A tyrosine stands out from a helix of the target, beside a phenylalanine, with a strand, loops and several acidic side chains nearby. This is the site on a nucleotidyltransferase domain-containing protein from Xanthomonadaceae that a 91-residue minibinder is designed to cover. All structures and outcomes here are computed, and none is confirmed by experiment.

Target: MALQIERFRPGIAELCRKYRVSRLDLFGSSVGDDFDLRRSDLDFLVDFVDTGPEGAADRYFGLQESLQGLMGRPVDLVVRRAIHNPYFLDSAERQHLNLYAA

Starting binder: NKFKFKRAPTEEEKEELIKIAEKYADEDGMELNDHELRLLFIYIAKKEYDNEEDFKRVFKKKLRRIFKDFPDKEEMIDEIVKAFLEIMKRN

Structure prediction before any mutation:
């Protein structure tokens, strides 16, 4: 599993720098032992360096589309700072794999 | 020629669209995280499309991603897309 994602780390890092990501984690079912990178949607928690509204849509969807292109799989991005549900946040934090930190 | 909106939706117009999603979320007992949805309304209005059907296809695809965990989401998505087109015809 970890080896399946490791080959993508350089490309992920490049995209994270381009879109000014401060942290990117894979989370949820994407991290489980039975995960198959070839068949599963990918769920990421993302923090952006820039947190204001200007350019936020371009950063979010630009990153999502670029990760989909890189990974060859559908990608969901969840902006960590926008999560208000503590059950969801706690669940996401239980199973995560850090892929990038600025 | 291409299909492109002349403007982004206003804050009030985005709230109209959010209310549609909230109605369905309440009926289904689902929590709505509207942050990504609000970003989508800005993003989708900025892009250029081959025609209106291309716009609908692209917009629905992104909405399906946002609403992946919602049951029976196609009716909601159709309603949001229809409302978006109607809203964006206003001046």
């Amino acid at each position: 599993m970890a080896l399946q994602i490791e080959r993508f780390r350089p490309g992920i890092a490049e995209l994270c720098r381009k879109y000014r990501v401060s942290r990117l984690d894979l989370f949820g079912s994407s991290v489980g032992d039975d995960f198959d990178l070839r068949r599963s949607d990918l769920d990421f928690l993302v923090d952006f360096v820039d947190t204001g509204p200007e350019g936020a849509a371009d950063r979010y969807f630009g990153l999502q589309e670029s990760l989909q292109g890189l990974m060859g799989r559908p990608v969901d991005l969840v902006v960590r700072r926008a999560i208000h549900n503590p059950y969801f946040l706690d669940s996401a934090e239980r199973q995560h794999l850090n892929l990038y930190a600025a | 020629n291409k299909f492109k909106f002349k403007r982004a939706p206003t804050e009030e117009e985005k709230e109209e669209l959010i209310k549609i999603a909230e109605k369905y979320a309440d009926e289904d007992g689902m929590e709505l995280n509207d942050h990504e949805l609000r970003l989508l309304f800005i993003y989708i209005a900025k892009k250029e499309y081959d025609n209106e059907e291309d716009f609908k296809r692209v917009f629905k695809k992104k909405l399906r991603r946002i609403f992946k965990d919602f049951p029976d989401k196609e009716e909601m998505i159709d309603e949001i897309v229809k409302a978006f087109l109607e809203i964006m015809k206003r001046n």

Each step makes one or more swaps in the parent, the best binder up to that point.

Q: Is E31F+L40I+K68N predicted to gain or lose affinity relative to the starting binder?

A: It is predicted to lose a great deal. In the parent, binder E31 hydrogen-bonds to target N85, L40 rests on target F61, and K68 forms salt bridges with target D43 and D76. The variant cannot be placed reliably, so its contacts are unknown and no single swap can be blamed.

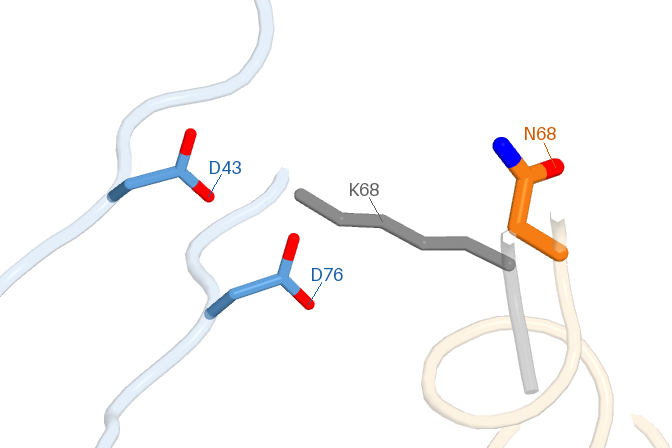
K68N near target D43 and D76, with the variant laid onto the parent's pose, the old side chain gray, the new one orange and target residues blue. Dashes in these pictures mark polar contacts in a single prediction; a bond that most other predictions lack is treated as absent in the text.

Q: Does K46N raise, lower or preserve predicted binding?

A: It lowers it. Binder K46, on helix 2, pairs with target D58, while the shorter, neutral asparagine finds no lasting partner. The lost charge pair is the likely cost, though binder E31 also drops its hydrogen bond to target N85.

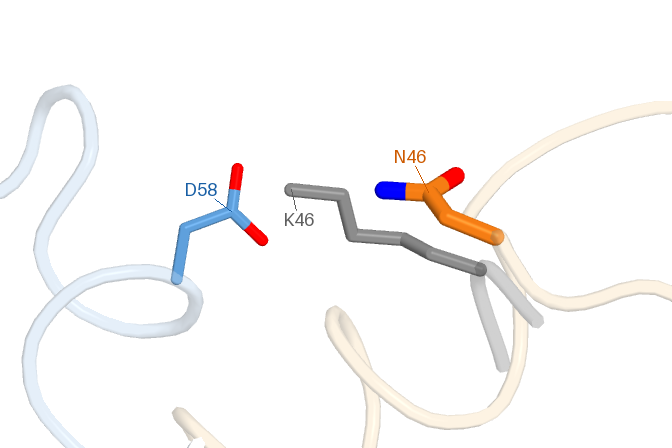
K46N beside target D58.

Q: Should E36W+Y43F bind more tightly or more loosely than the parent?

A: More loosely, in the model. Binder W36 touches target V79 as well as Y60. Binder F43 still lies against target F61 but lacks the hydroxyl that bonded to target E65, and binder E31 leaves target N85. The lost polar contacts may outweigh the added ring surface.

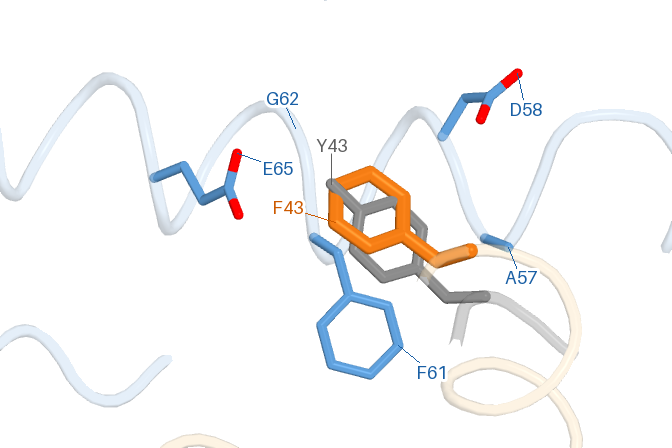
Y43F among target A57, D58, F61, G62 and E65.

Q: Does E36R gain or lose predicted affinity?

A: Neither, and the parent stays. Glutamate and arginine at binder position 36 both lean on target Y60, which suggests that side-chain packing matters more there than charge.

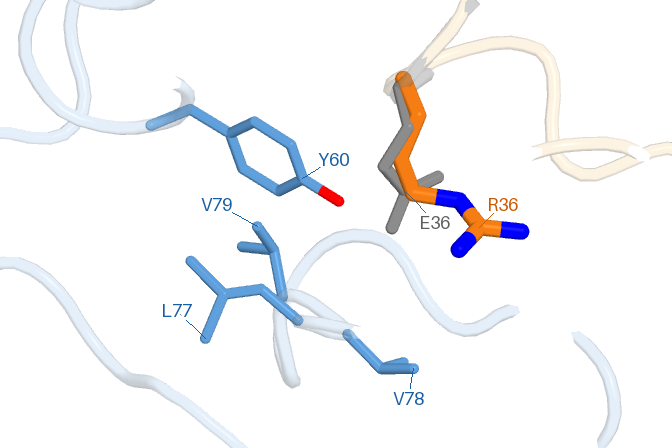
E36R near target Y60, L77, V78 and V79.

Q: What does K68N alone do to predicted binding?

A: It lowers it. From a binder loop, K68 reaches target D43 and D76, and asparagine holds neither. Binder E31 also loses target N85. That acidic pair seems to want a long, positive side chain.

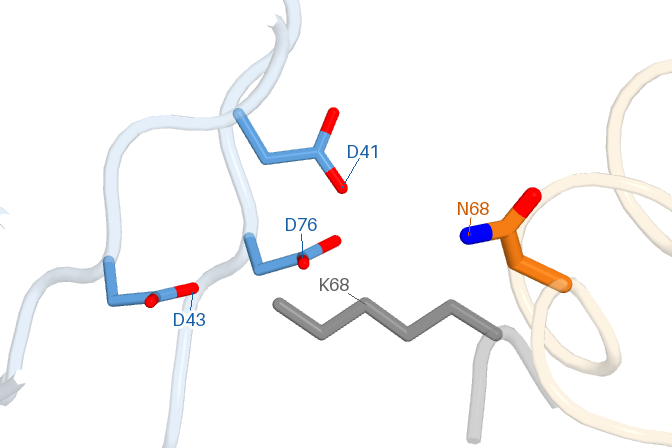
K68N near target D41, D43 and D76.

Q: Is N33A expected to bind more tightly or more loosely?

A: More tightly, by prediction, and it becomes the parent. Binder N33 only grazes target A82, and alanine makes no stable contact. However, binder L32 now meets target F88, and E36 hydrogen-bonds to target Y60. A small, helix-friendly residue may let helix 2 seat better.

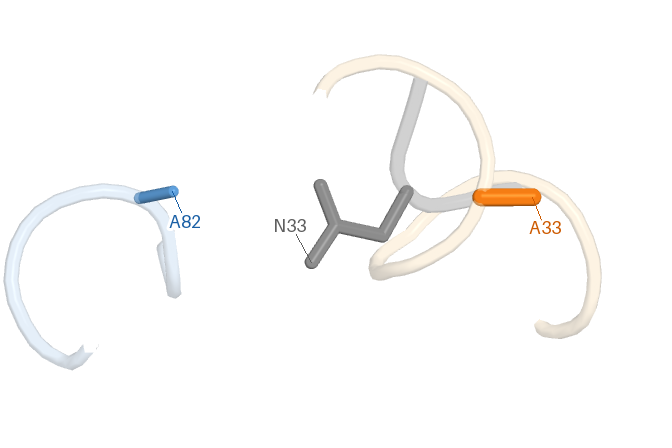
N33A next to target A82.

Q: Does E31S+E36Y+Y43H gain or lose affinity?

A: It is computed to lose affinity. Binder S31 gives up the hydrogen bonds to the backbone of target H84 and N85. Binder H43 keeps target F61 and E65 but loses A57 and D58, and L32 leaves target F88. A new bond from binder Y36 to the backbone of target V79 apparently cannot compensate.

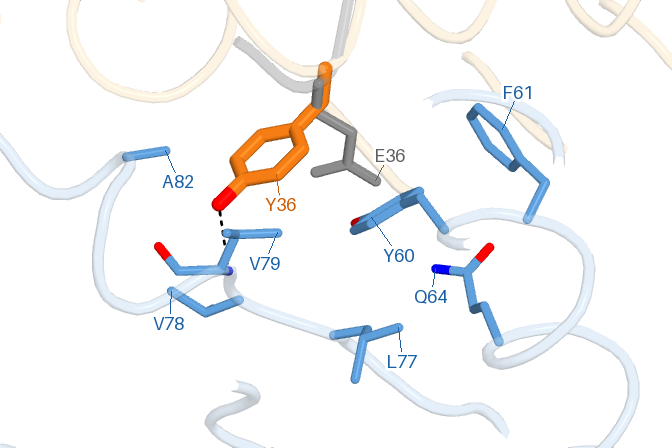
E36Y near target Y60, F61, Q64 and V79.

Q: Does K4S raise, lower or preserve binding?

A: The prediction is that it lowers it. Neither residue at this binder loop position has a lasting hold on the target, so the contacts offer no explanation.

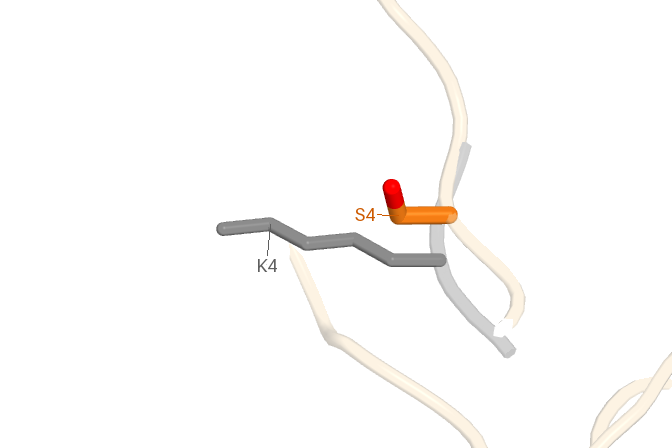
K4S, with no target residue close enough to draw.

Q: Should E31D+E36K+A45R bind more tightly or more loosely?

A: It is predicted to bind more tightly, and all three swaps carry forward. Binder D31 keeps the backbone bonds to target H84 and N85 with a shorter side chain. Binder position 36 trades target Y60 for a salt bridge with target D76, while position 45 stays off the interface. The new charge pair could help, but no swap is isolated.

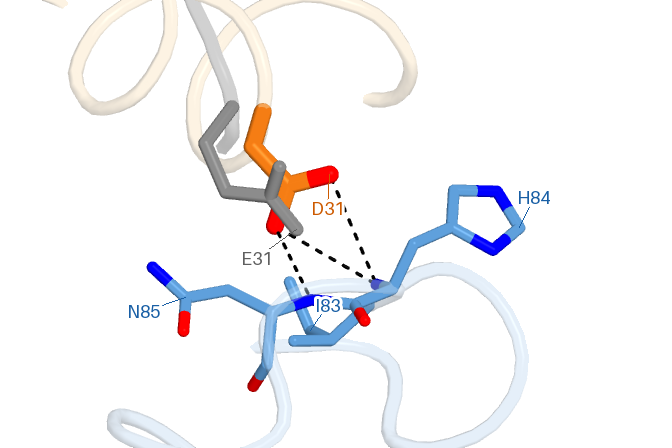
E31D beside target I83, H84 and N85.

Q: Is any affinity gained or lost with K56E?

A: Predicted affinity is about the same, so the parent stays. This position on binder helix 3 has no regular target partner either way. A salt bridge from binder K68 to target D41 disappears at little apparent cost.

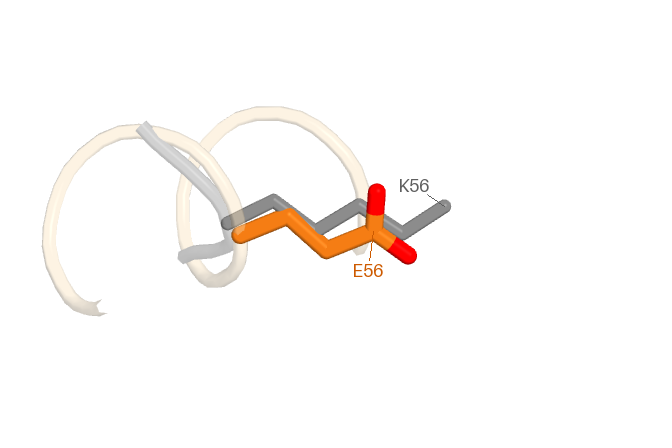
K56E, with no target residue near enough to show.

Q: How does K36L+L39Y affect predicted binding?

A: It lowers it sharply. Binder L36 rests on target Y60 and cannot form the salt bridge to target D76. Binder Y39 keeps leucine's neighbors, target A56, A57 and Y60, and adds F61. The ring may be too bulky for this spot, though the two swaps cannot be separated.

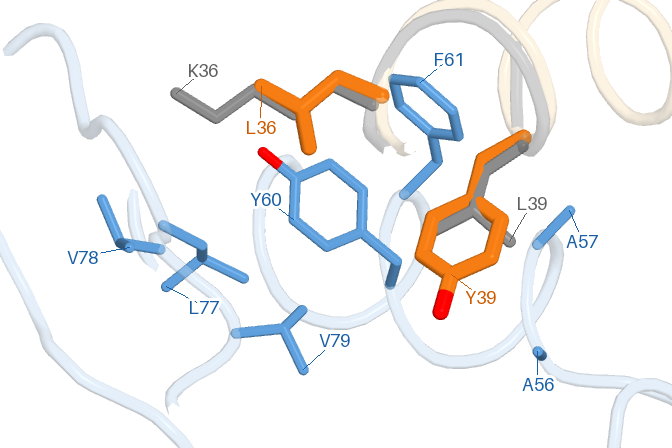
L39Y and K36L near target A56, A57, Y60, F61 and V79.

Q: Is D28H+L32F expected to bind more tightly or more loosely?

A: Far more loosely, in the model. Binder D28 brushes target N85 and L32 sits against target F88, but neither replacement stays in touch. Binder D31 also loses its backbone bonds to target H84 and N85, suggesting that this end of helix 2 is dislodged.

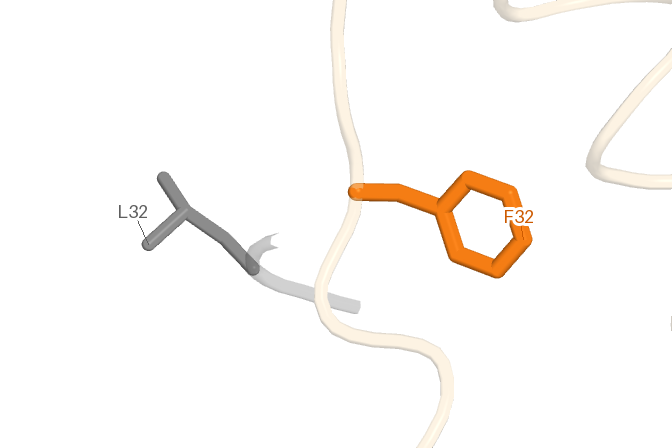
L32F, with the old binder laid onto the new pose and no target residue close enough to draw.

Q: Does G29Q+K36R gain or lose affinity?

A: It gains predicted affinity and becomes the parent. Binder R36 lies against target Y60 instead of pairing with D76. Binder D31 adds contact with target I83, and R65 closes on target D76. Position 29 stays clear of the target, but replacing glycine may steady binder helix 2. Neither swap can claim the gain alone.

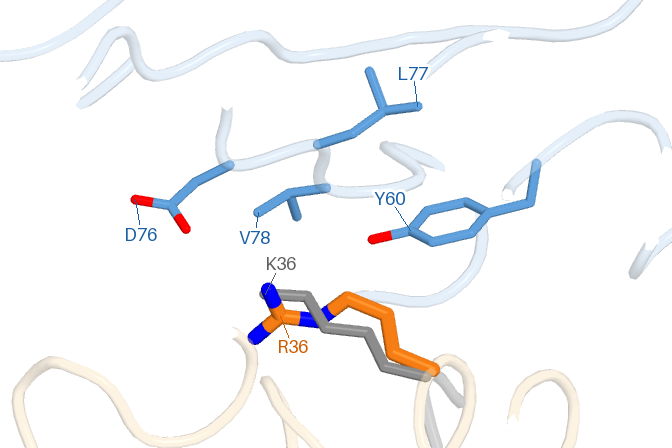
K36R near target Y60, D76, L77 and V78.

Q: Does D31E+R65Q raise, lower or preserve binding?

A: It lowers predicted binding. Binder E31 keeps the backbone bonds to target H84 and N85. Binder Q65, on helix 3, replaces salt bridges to target D41 and D76 with hydrogen bonds to target Q68 and the V75 backbone. Losing that charge plausibly hurts, even though binder R36 picks up target D76.

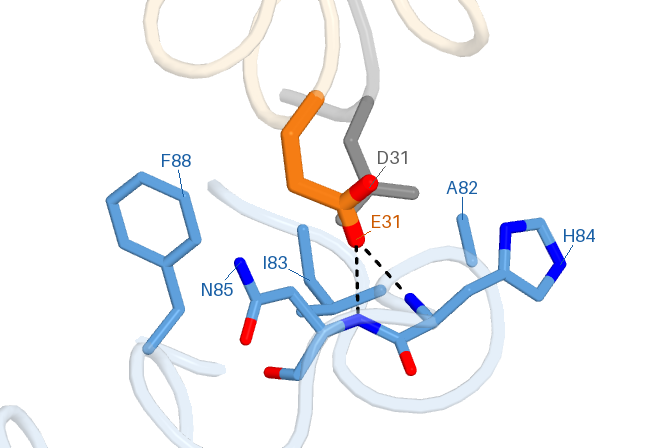
D31E among target A82, I83, H84, N85 and F88.

Q: Should D31R+R65G bind more tightly or more loosely?

A: The prediction says much more loosely. Both binder positions lose their target partners. Arginine probably cannot stand in for a carboxylate that accepts backbone hydrogen bonds at target H84 and N85, and glycine offers no side chain to target D41 and D76.

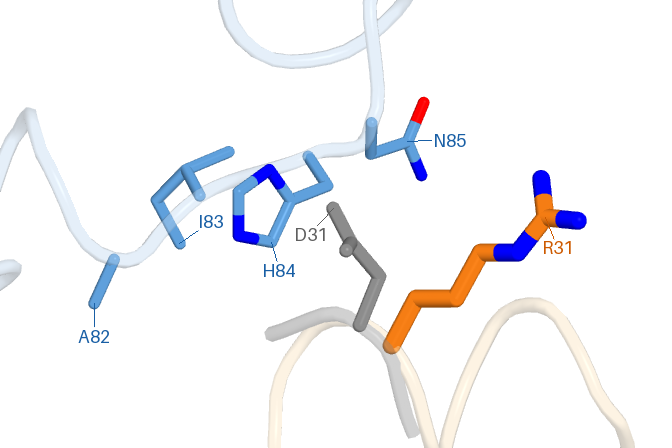
D31R near target A82, I83, H84 and N85.

Q: Does D31S+K68N gain or lose affinity?

A: It shows a large predicted loss. Binder S31 only skims target A82 and N85, without the backbone bonds. Binder N68 hydrogen-bonds to target D41 but gives up the salt bridges to target D43 and D76. Two separate anchors appear to weaken together.

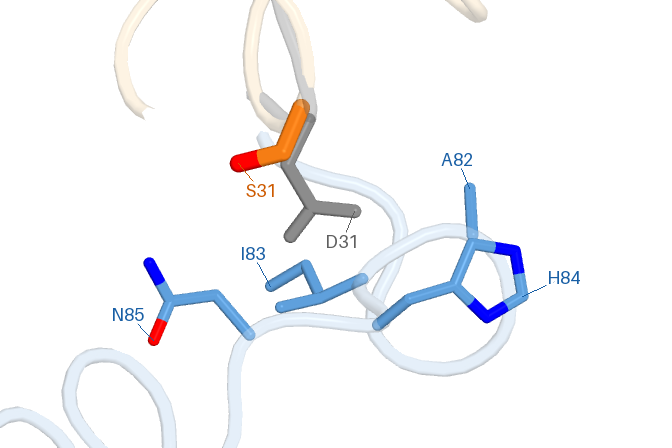
D31S near target A82, I83, H84 and N85.

The best design overall comes from the G29Q+K36R step. Relative to the start it carries G29Q+E31D+N33A+E36R+A45R, and it is predicted to bind far better, with a confidently modelled interface.

Final binder: NKFKFKRAPTEEEKEELIKIAEKYADEDQMDLADHRLRLLFIYIRKKEYDNEEDFKRVFKKKLRRIFKDFPDKEEMIDEIVKAFLEIMKRN

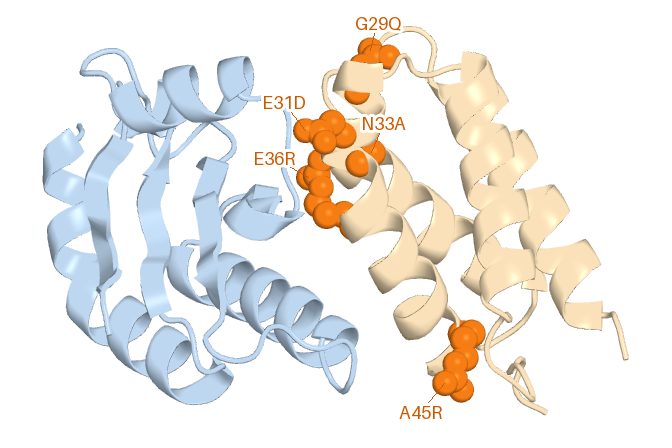
The final complex, with the target pale blue, the binder pale orange and the side chains that differ from the start as orange spheres.

Q: What does this target want from a binder?

A: The predictions favor a nonpolar face on helix 2, held by polar anchors. In the middle, binder L39, L40, I42 and Y43 cover target A56, A57, Y60 and F61, with the Y43 hydroxyl reaching target E65. Binder H35 lies on target V79 and A82. Binder position 36 suits a long side chain such as arginine, which can reach target Y60 or D76.

At one end, the models favor a carboxylate at binder position 31 for the backbone of target H84 and N85. It is supported by binder D28 at target N85, L32 at target F88 and a small residue at binder position 33. The target's acids call for positive partners: binder K46 for D58, K62 for E65, R65 for D41 and D76, and K68 for D43 and D76.

The clearest things to avoid are neutral replacements for binder K46 and K68, since asparagine at either lowers predicted binding on its own. Removing the charge of binder R65 or the acid at 31, replacing Y43, and putting aromatic rings at 32, 36 or 39 also look unfavorable, though that evidence comes only from combined swaps.